Case study of a minibinder against a lysozyme inhibitor

The target was the inhibitor of vertebrate lysozyme from Gluconacetobacter.

Target sequence: MMPFVPGSIRRLPACVLIAALACLTMARAHAAGQPQTADLLLEAPYRQAYVAMQRFPDWIRRGRATSAPSSQVTMDGQTYIVGHLCQPHDCGNNQLDIVFAPGGRAAWGLLHTRTDESHPFLQSWLGAPDEKMQALLLRAYAAGNPESR

Starting binder sequence: VQYQLVKDGKSSRENYRDPSDDSDDSDDSDDLFANENDPFLDILDEIWLILLKILHELAKRGMSGVGQALFQSVLKLIQAIDKLYDEYKKLQ

Predicted starting complex, target first:
Amino acid sequence: MMPFVPGSIRRLPACVLIAALACLTMARAHAAGQPQTADLLLEAPYRQAYVAMQRFPDWIRRGRATSAPSSQVTMDGQTYIVGHLCQPHDCGNNQLDIVFAPGGRAAWGLLHTRTDESHPFLQSWLGAPDEKMQALLLRAYAAGNPESR
Amino acid sequence: VQYQLVKDGKSSRENYRDPSDDSDDSDDSDDLFANENDPFLDILDEIWLILLKILHELAKRGMSGVGQALFQSVLKLIQAIDKLYDEYKKLQ
């Protein structure tokens, strides 16, 4: 919030502000343009990877889940997609974080499930993620559950 | 370790989309997930959920000695159900 008093300096902040707004607009549009996790499953590679990764509980297997927007993470020059699904009407207690390999060639999951808020979460890995994928999945969970520890 | 207990968290995600807004009325979860109408998997899921609830209750009550041993035994049963799922899917 630059005061409009400084004359020649006003032009420098205005140019920087315009560039910053363009960057923020592009970043916001980029993030806002990310498909819902559930919509990725309409594309065959992602659906096949998800089916190969899934197990229990049933709401994961049926694919009728409450969905959050996906996001992208670049690792080693490759773009991974991070998604999130949860059990309809019980998202606080039954959550699935997902990482898709580039092009949807594989998927890994992290399930957090509990009976209700009076119980600790049981955390379960899906698709046998390695340490790199586990770290991505844990960060994805923490981003959506900032009080988790 | 395949299963671990972790502390409470509260979801703060935004822009959730529920399936009931669109899909319950028009497009059921159809051909995308071909195993949705498998009675054997439904039975395994029920057993898995029952065992999960038992595990949660054991963890909530605090455990030492016999309680910890029972917790580990229930965890092994859950892992056996996971293995049954994996072996069953190989036969599909």

All structures and outcomes described here were computed, and none was confirmed by experiment.

Trial 1. Leu32→Arg + Asp42→Asn, in the binder's first and second helices, left predicted affinity about the same. Leu32 had rested against target Arg47; arginine kept that contact and reached target Leu42, but brought two positive charges together. Asn42 removed a repulsion with target Asp58 while giving up salt bridges to target Arg61 and Arg62. Gains and losses may have cancelled, and the starting sequence remained the working design.

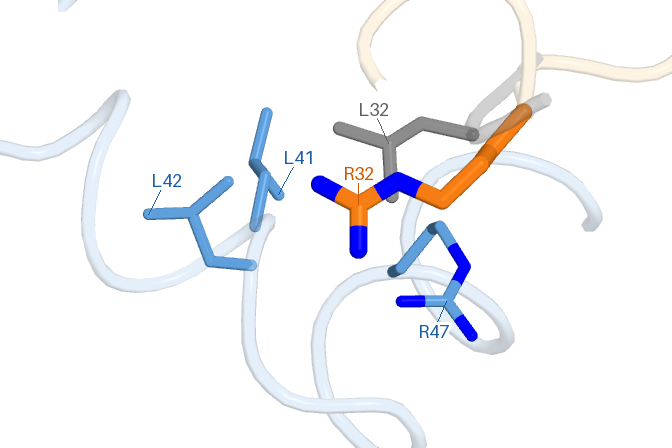
Binder Leu32→Arg is shown with target Leu41, Leu42 and Arg47, with the old side chain in gray, the new one in orange and target residues in blue. Here and below, any dashes link polar atoms that lie close in one sampled model; the text goes by what most predictions agree on, which may be fewer bonds.

Trial 2. With Ser29→Arg + Asp45→Asn, the modelled interaction got stronger. Ser29, in the first helix, had no lasting partner, whereas arginine formed a salt bridge with target Asp39, hydrogen-bonded to the backbone of target Ala38 and lay against target Leu42. In the second helix, Asn45 preserved a hydrogen bond to the backbone of target Asp58 without placing a negative charge beside it. Better charge matching plausibly helped, although neither change was tested alone. Both entered the working design.

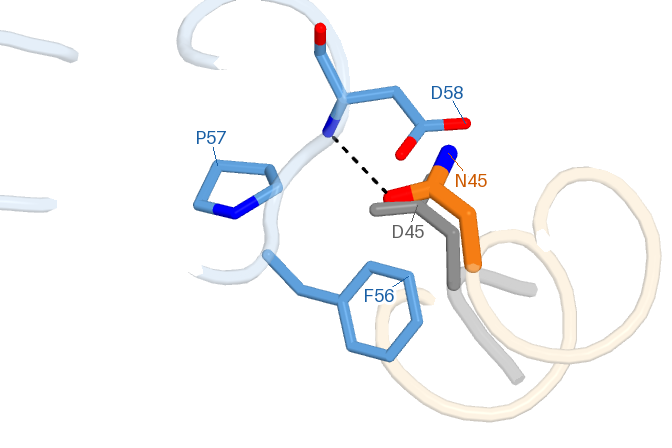
Binder Asp45→Asn is shown with target Phe56, Pro57 and Asp58.

Trial 3. Val1→Ala + His56→Gln matched the working design in silico and was not kept. The binder's first residue only grazed target Trp125 in either form. In the second helix, glutamine reproduced histidine's hydrogen bonds to target Thr113 and Thr115 and added one to the backbone of target Pro120, suggesting that an amide could stand in for the imidazole ring.

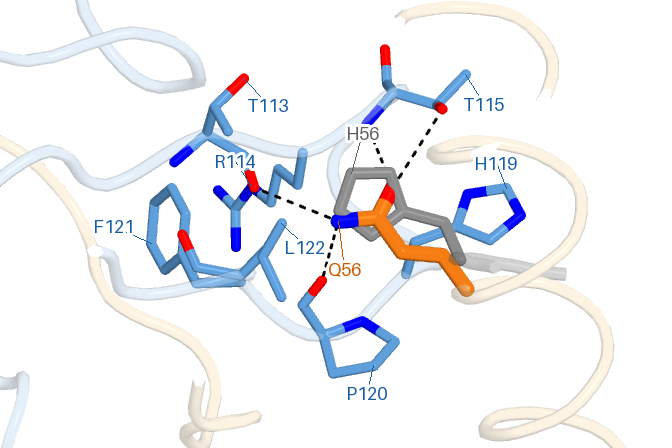
Binder His56→Gln appears among target residues including Thr113, Arg114, Thr115, His119 and Pro120.

Trial 4. After Lys10→Thr + Trp48→Met, predicted affinity decreased sharply, and the pair was discarded. Loop position 10 was marginal to the interface before and after. Trp48, in the second helix, had covered target Phe56 and Pro57, while methionine reached only Phe56. Binder Ile81 also lost contact with that phenylalanine. Removing a broad aromatic surface from a hydrophobic patch was the likelier cause, though the two changes were not separated.

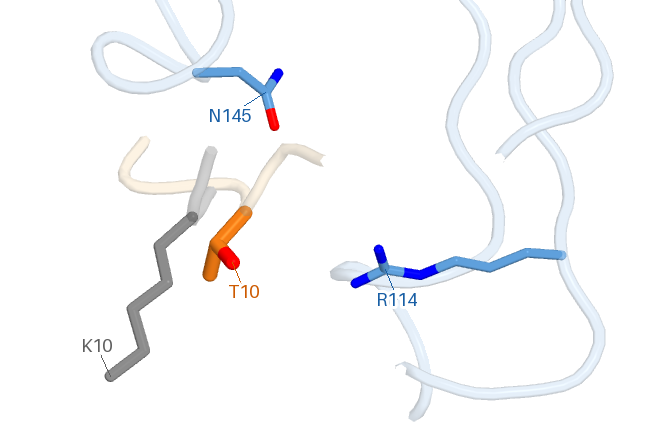
Binder Lys10→Thr is shown with target Arg114 and Asn145.

Trial 5. Tyr3→His + Leu41→Asp underperformed the working design in silico and was dropped. On the binder's strand, histidine stayed against target Leu122 and hydrogen-bonded to target Ser124. In the second helix, Asp41 gave up leucine's contact with target Phe56 and formed a salt bridge with target Arg61, while binder Glu36 lost its bonds to target Gln54 and Arg61. The new salt bridge may merely have displaced an existing one at the cost of nonpolar contact, but the smaller ring at position 3 could also have contributed.

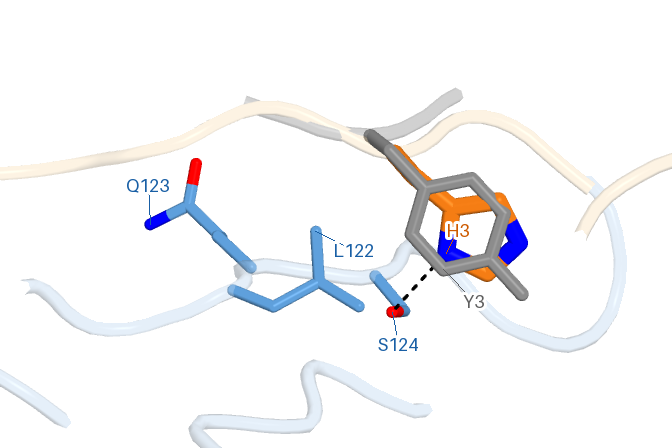
Binder Tyr3→His appears beside target Leu122, Gln123 and Ser124.

Trial 6. Tyr3→Gln + Ile81→Asp made the modelled interaction much weaker. Tyr3 had lain across target Leu122 and Ser124, and Ile81, in the third helix, against target Phe56; neither replacement held a contact. The binder shifted, and its Gln4 and Val6 lost their backbone hydrogen bonds to target Gln123 and Phe121. Polar substitutions at two separate anchors probably undermined the binding arrangement, with the share of each unknown. The working design was retained.

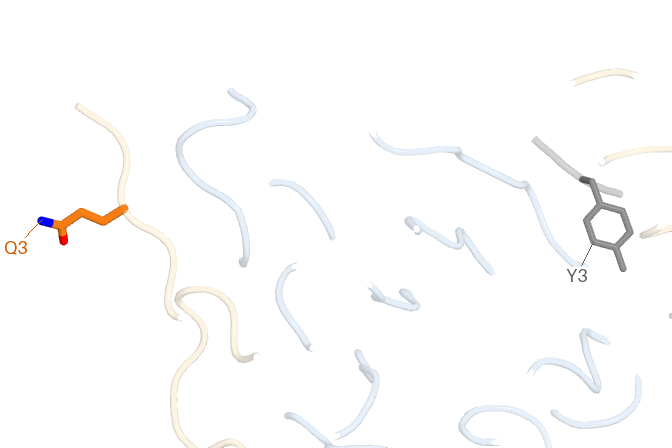
Binder Tyr3→Gln is shown with the old binder overlaid on the new pose and no target residue near enough to draw.

Trial 7. Predicted affinity held steady with Val1→Thr + Tyr16→Phe, which was not adopted. Position 1 stayed at the fringe of target Trp125. In the binder's long loop, Phe16 lost tyrosine's hydrogen bond to target His84 and its contact with target Cys91, but still nestled among target Thr66, Ala68, His84 and Cys86. The hydroxyl therefore appeared dispensable while the ring remained.

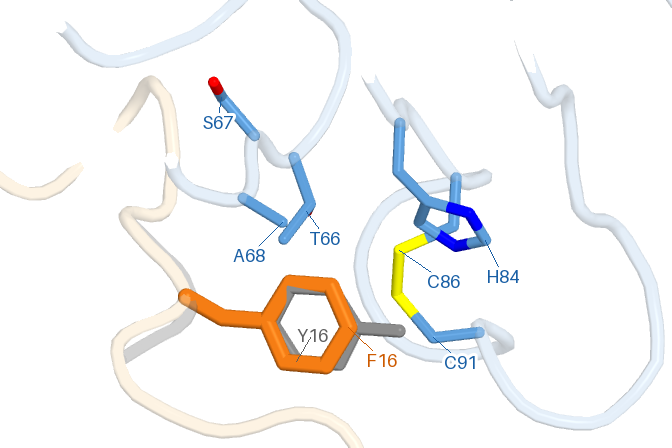
Binder Tyr16→Phe is shown with target Thr66, Ser67, Ala68, His84, Cys86 and Cys91.

Trial 8. Leu44→Ile + Tyr85→Phe made no appreciable difference to the modelled interaction. Both leucine and isoleucine met target Phe56 from the second helix. From the third, Phe85 kept tyrosine's contacts with target Arg55 and Phe56 and exchanged target Arg61 for Gln54. These conservative changes seemed to preserve the hydrophobic cover, and neither was carried forward.

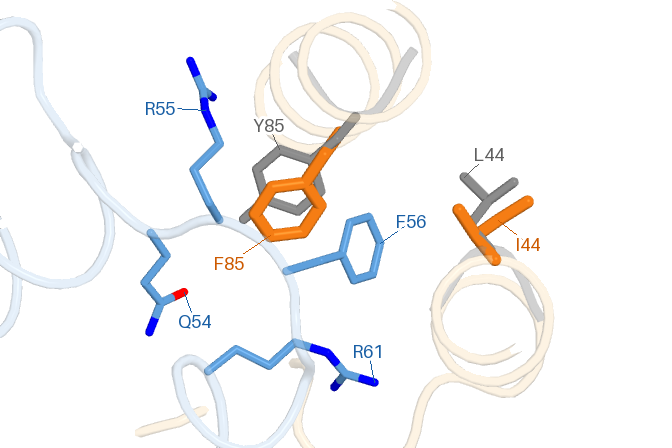
Binder Tyr85→Phe + Leu44→Ile is shown with target Gln54, Arg55, Phe56 and Arg61.

Trial 9. Glu36→Val + His56→Phe performed on a par with the working design in silico and was set aside. Val36, in the first helix, lost glutamate's hydrogen bond to target Gln54 and salt bridge to target Arg61, but its backbone bonded to target Arg61 and Arg62. Phe56 of the binder gave up histidine's hydrogen bonds and gained contact with target Phe121 and Leu122. That nonpolar contact, with a new salt bridge from binder Asp42 to target Arg61, may have compensated.

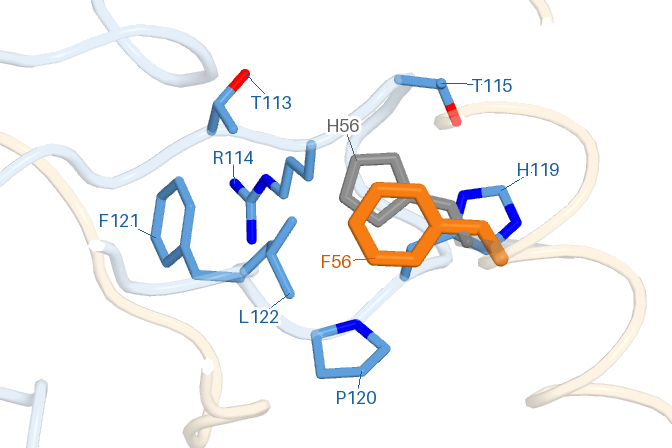
Binder His56→Phe appears among target residues including Arg114, Thr115, His119, Phe121 and Leu122.

Trial 10. Asp8→Lys + Asn37→Glu, both in binder loops, left predicted affinity essentially unchanged. Asp8 had leaned on target Phe121, whereas lysine only brushed target Arg114 and Glu147. Glu37 lost asparagine's hydrogen bond to target Arg62 and found no substitute. Neither original contact seemed critical, and the working design stood.

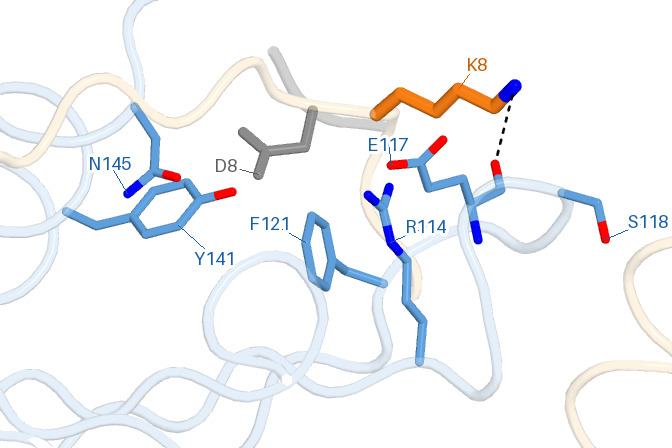
Binder Asp8→Lys is shown with target Arg114, Glu117, Ser118, Phe121, Tyr141 and Asn145.

Trial 11. With Leu49→Gly + Lys53→Arg, the modelled interaction was about as strong as before, and the pair was not kept. Both positions lay in the second helix. Glycine removed a glancing contact with target Pro57, and arginine, like lysine, scarcely reached target Thr115. Their peripheral placement probably explained the tolerance, although glycine generally makes a helix less stable.

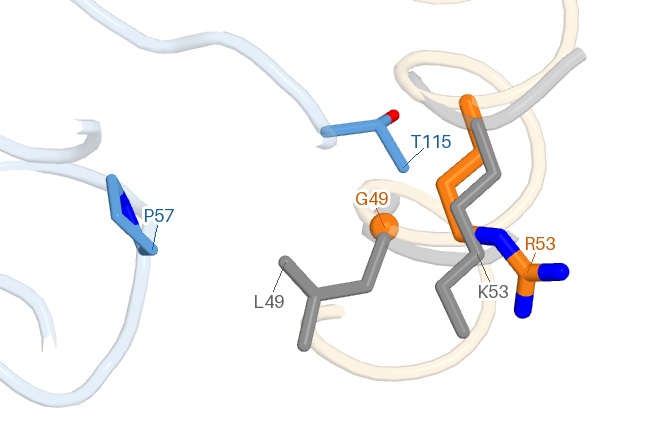
Binder Lys53→Arg + Leu49→Gly appears with target Pro57 and Thr115.

Trial 12. Ser12→Asp + Glu14→Leu neither raised nor lowered predicted affinity appreciably. In the long loop, Asp12 retained serine's backbone hydrogen bond to target Gly144 and its contact with target Pro146. Glu14 had only skimmed target Pro69, and leucine found no stable partner. A bond made through the main chain would be expected to tolerate a new side chain. Neither change was adopted.

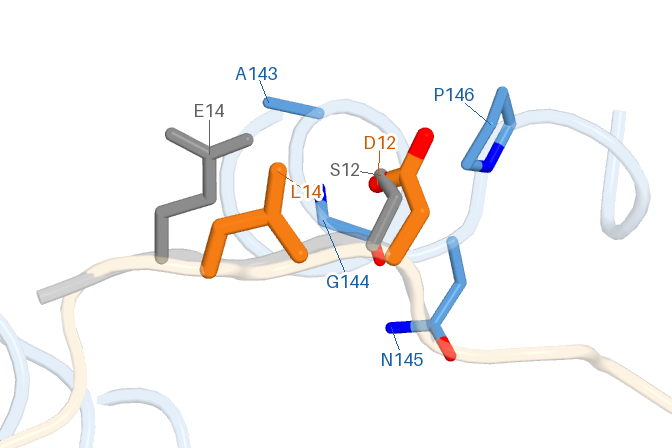
Binder Ser12→Asp + Glu14→Leu is shown with target Ala143, Gly144, Asn145 and Pro146.

Trial 13. Leu5→Phe + Asp25→Glu came out level with the working design in silico and went no further. On the strand, phenylalanine added target Phe121 to leucine's contacts with target Pro120 and Leu122. Loop residue 25, previously clear of the target, now placed its negative charge near target Asp39, and binder His56 lost a hydrogen bond to target Thr115. The added contact may have been offset, or simply worth little.

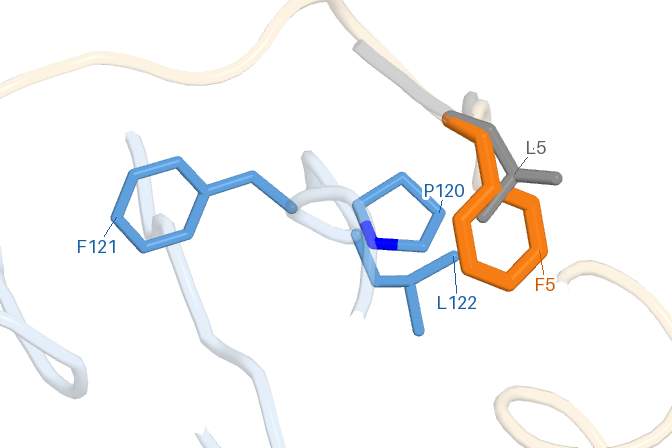
Binder Leu5→Phe appears beside target Pro120, Phe121 and Leu122.

Trial 14. Asp28→Glu + Leu52→Ala outperformed the working design in silico, and both changes were carried forward. In the first helix, the longer Glu28 reached target Leu42, where aspartate had made no lasting contact. In the second, Ala52 gave up leucine's contacts with target Thr113 and Leu122, yet binder Trp48 now reached target Leu111 and binder His56 gained a hydrogen bond to target Thr113. The smaller residue may have let its neighbours settle closer, but the gain could not be assigned to either change alone.

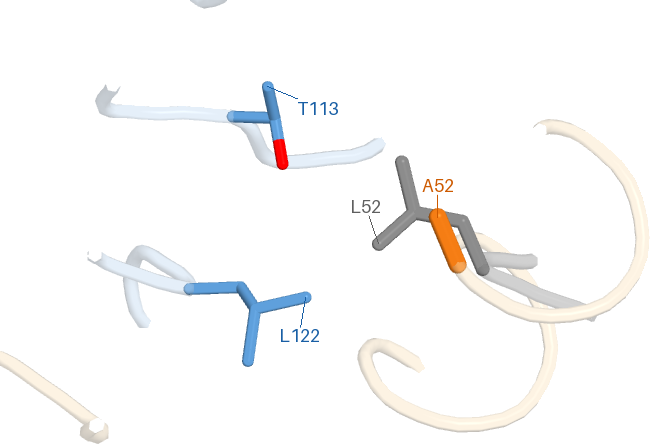
Binder Leu52→Ala is shown with target Thr113 and Leu122.

Trial 15. Ser12→Asn + Glu57→Asp gave much the same predicted affinity as the new working design and was not retained. Asn12 kept the backbone bond to target Gly144 and the contact with target Pro146, as aspartate had. In the second helix, the shorter Asp57 made less contact with target His119 but still hydrogen-bonded to it, which apparently sufficed.

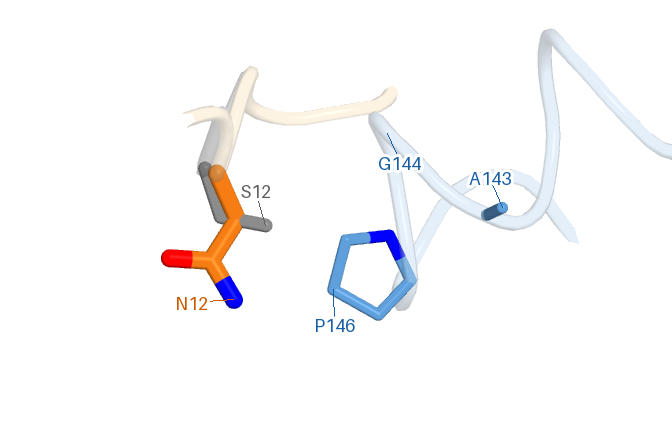
Binder Ser12→Asn appears with target Ala143, Gly144 and Pro146.

Trial 16. Asp42→Glu + Asp86→Tyr left the strength of the modelled interaction about where it was. Glu42 kept the salt bridge to target Arg62 and avoided the repulsion with target Asp58. In the third helix, Tyr86 traded a salt bridge with target Arg55 for contact along target Met53, Gln54 and Arg55, with hydrogen bonds to the backbone of the first two. The exchange seemed roughly even, and the working design stayed as it was.

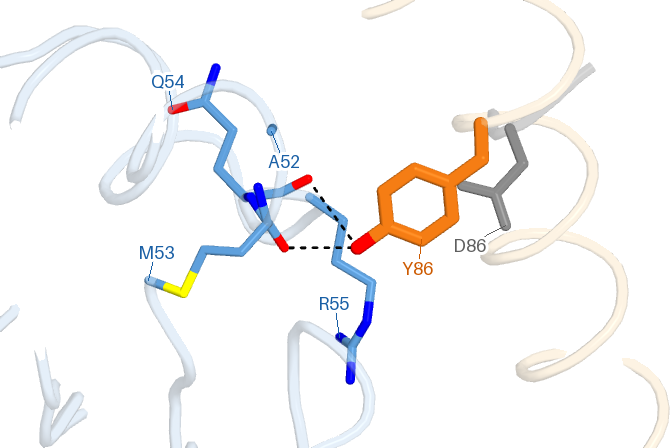
Binder Asp86→Tyr is shown with target Ala52, Met53, Gln54 and Arg55.

The best design by prediction was that of trial 14, which differed from the start by Asp28→Glu + Ser29→Arg + Asp45→Asn + Leu52→Ala.

Final binder sequence: VQYQLVKDGKSSRENYRDPSDDSDDSDERDDLFANENDPFLDILNEIWLILAKILHELAKRGMSGVGQALFQSVLKLIQAIDKLYDEYKKLQ

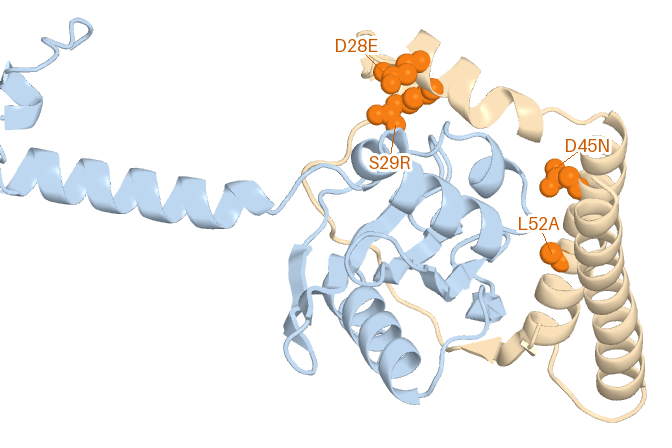
The whole final complex is shown with the target in pale blue, the binder in pale orange and side chains that differ from the start as orange spheres.

The predictions favored a binder that surrounded target Phe56 with hydrophobic side chains, here Leu41, Leu44, Trp48, Ile81 and Tyr85. They also favored a strand paired with target Phe121 and Gln123, with binder Tyr3 lying over target Leu122. In the long loop, either tyrosine or phenylalanine served at position 16. Binder Arg13 and Arg17 formed salt bridges with target Asp97 and Asp39, respectively, although no trial tested their importance.

The predicted gains came in pairs: a positive residue at binder position 29 near target Asp39 with a neutral amide at 45 near target Asp58, and a longer side chain at 28 reaching target Leu42 with a small one at 52. Binder positions 12, 42 and 56 accepted several side chains, and extra contacts alone did not ensure higher predicted affinity. What the predictions disfavored, always in paired changes, was shrinking Trp48, placing an acid at 41 or 81, or replacing Tyr3 with a smaller polar residue. Every variant that underperformed in silico had lost part of the hydrophobic cover over target Phe56.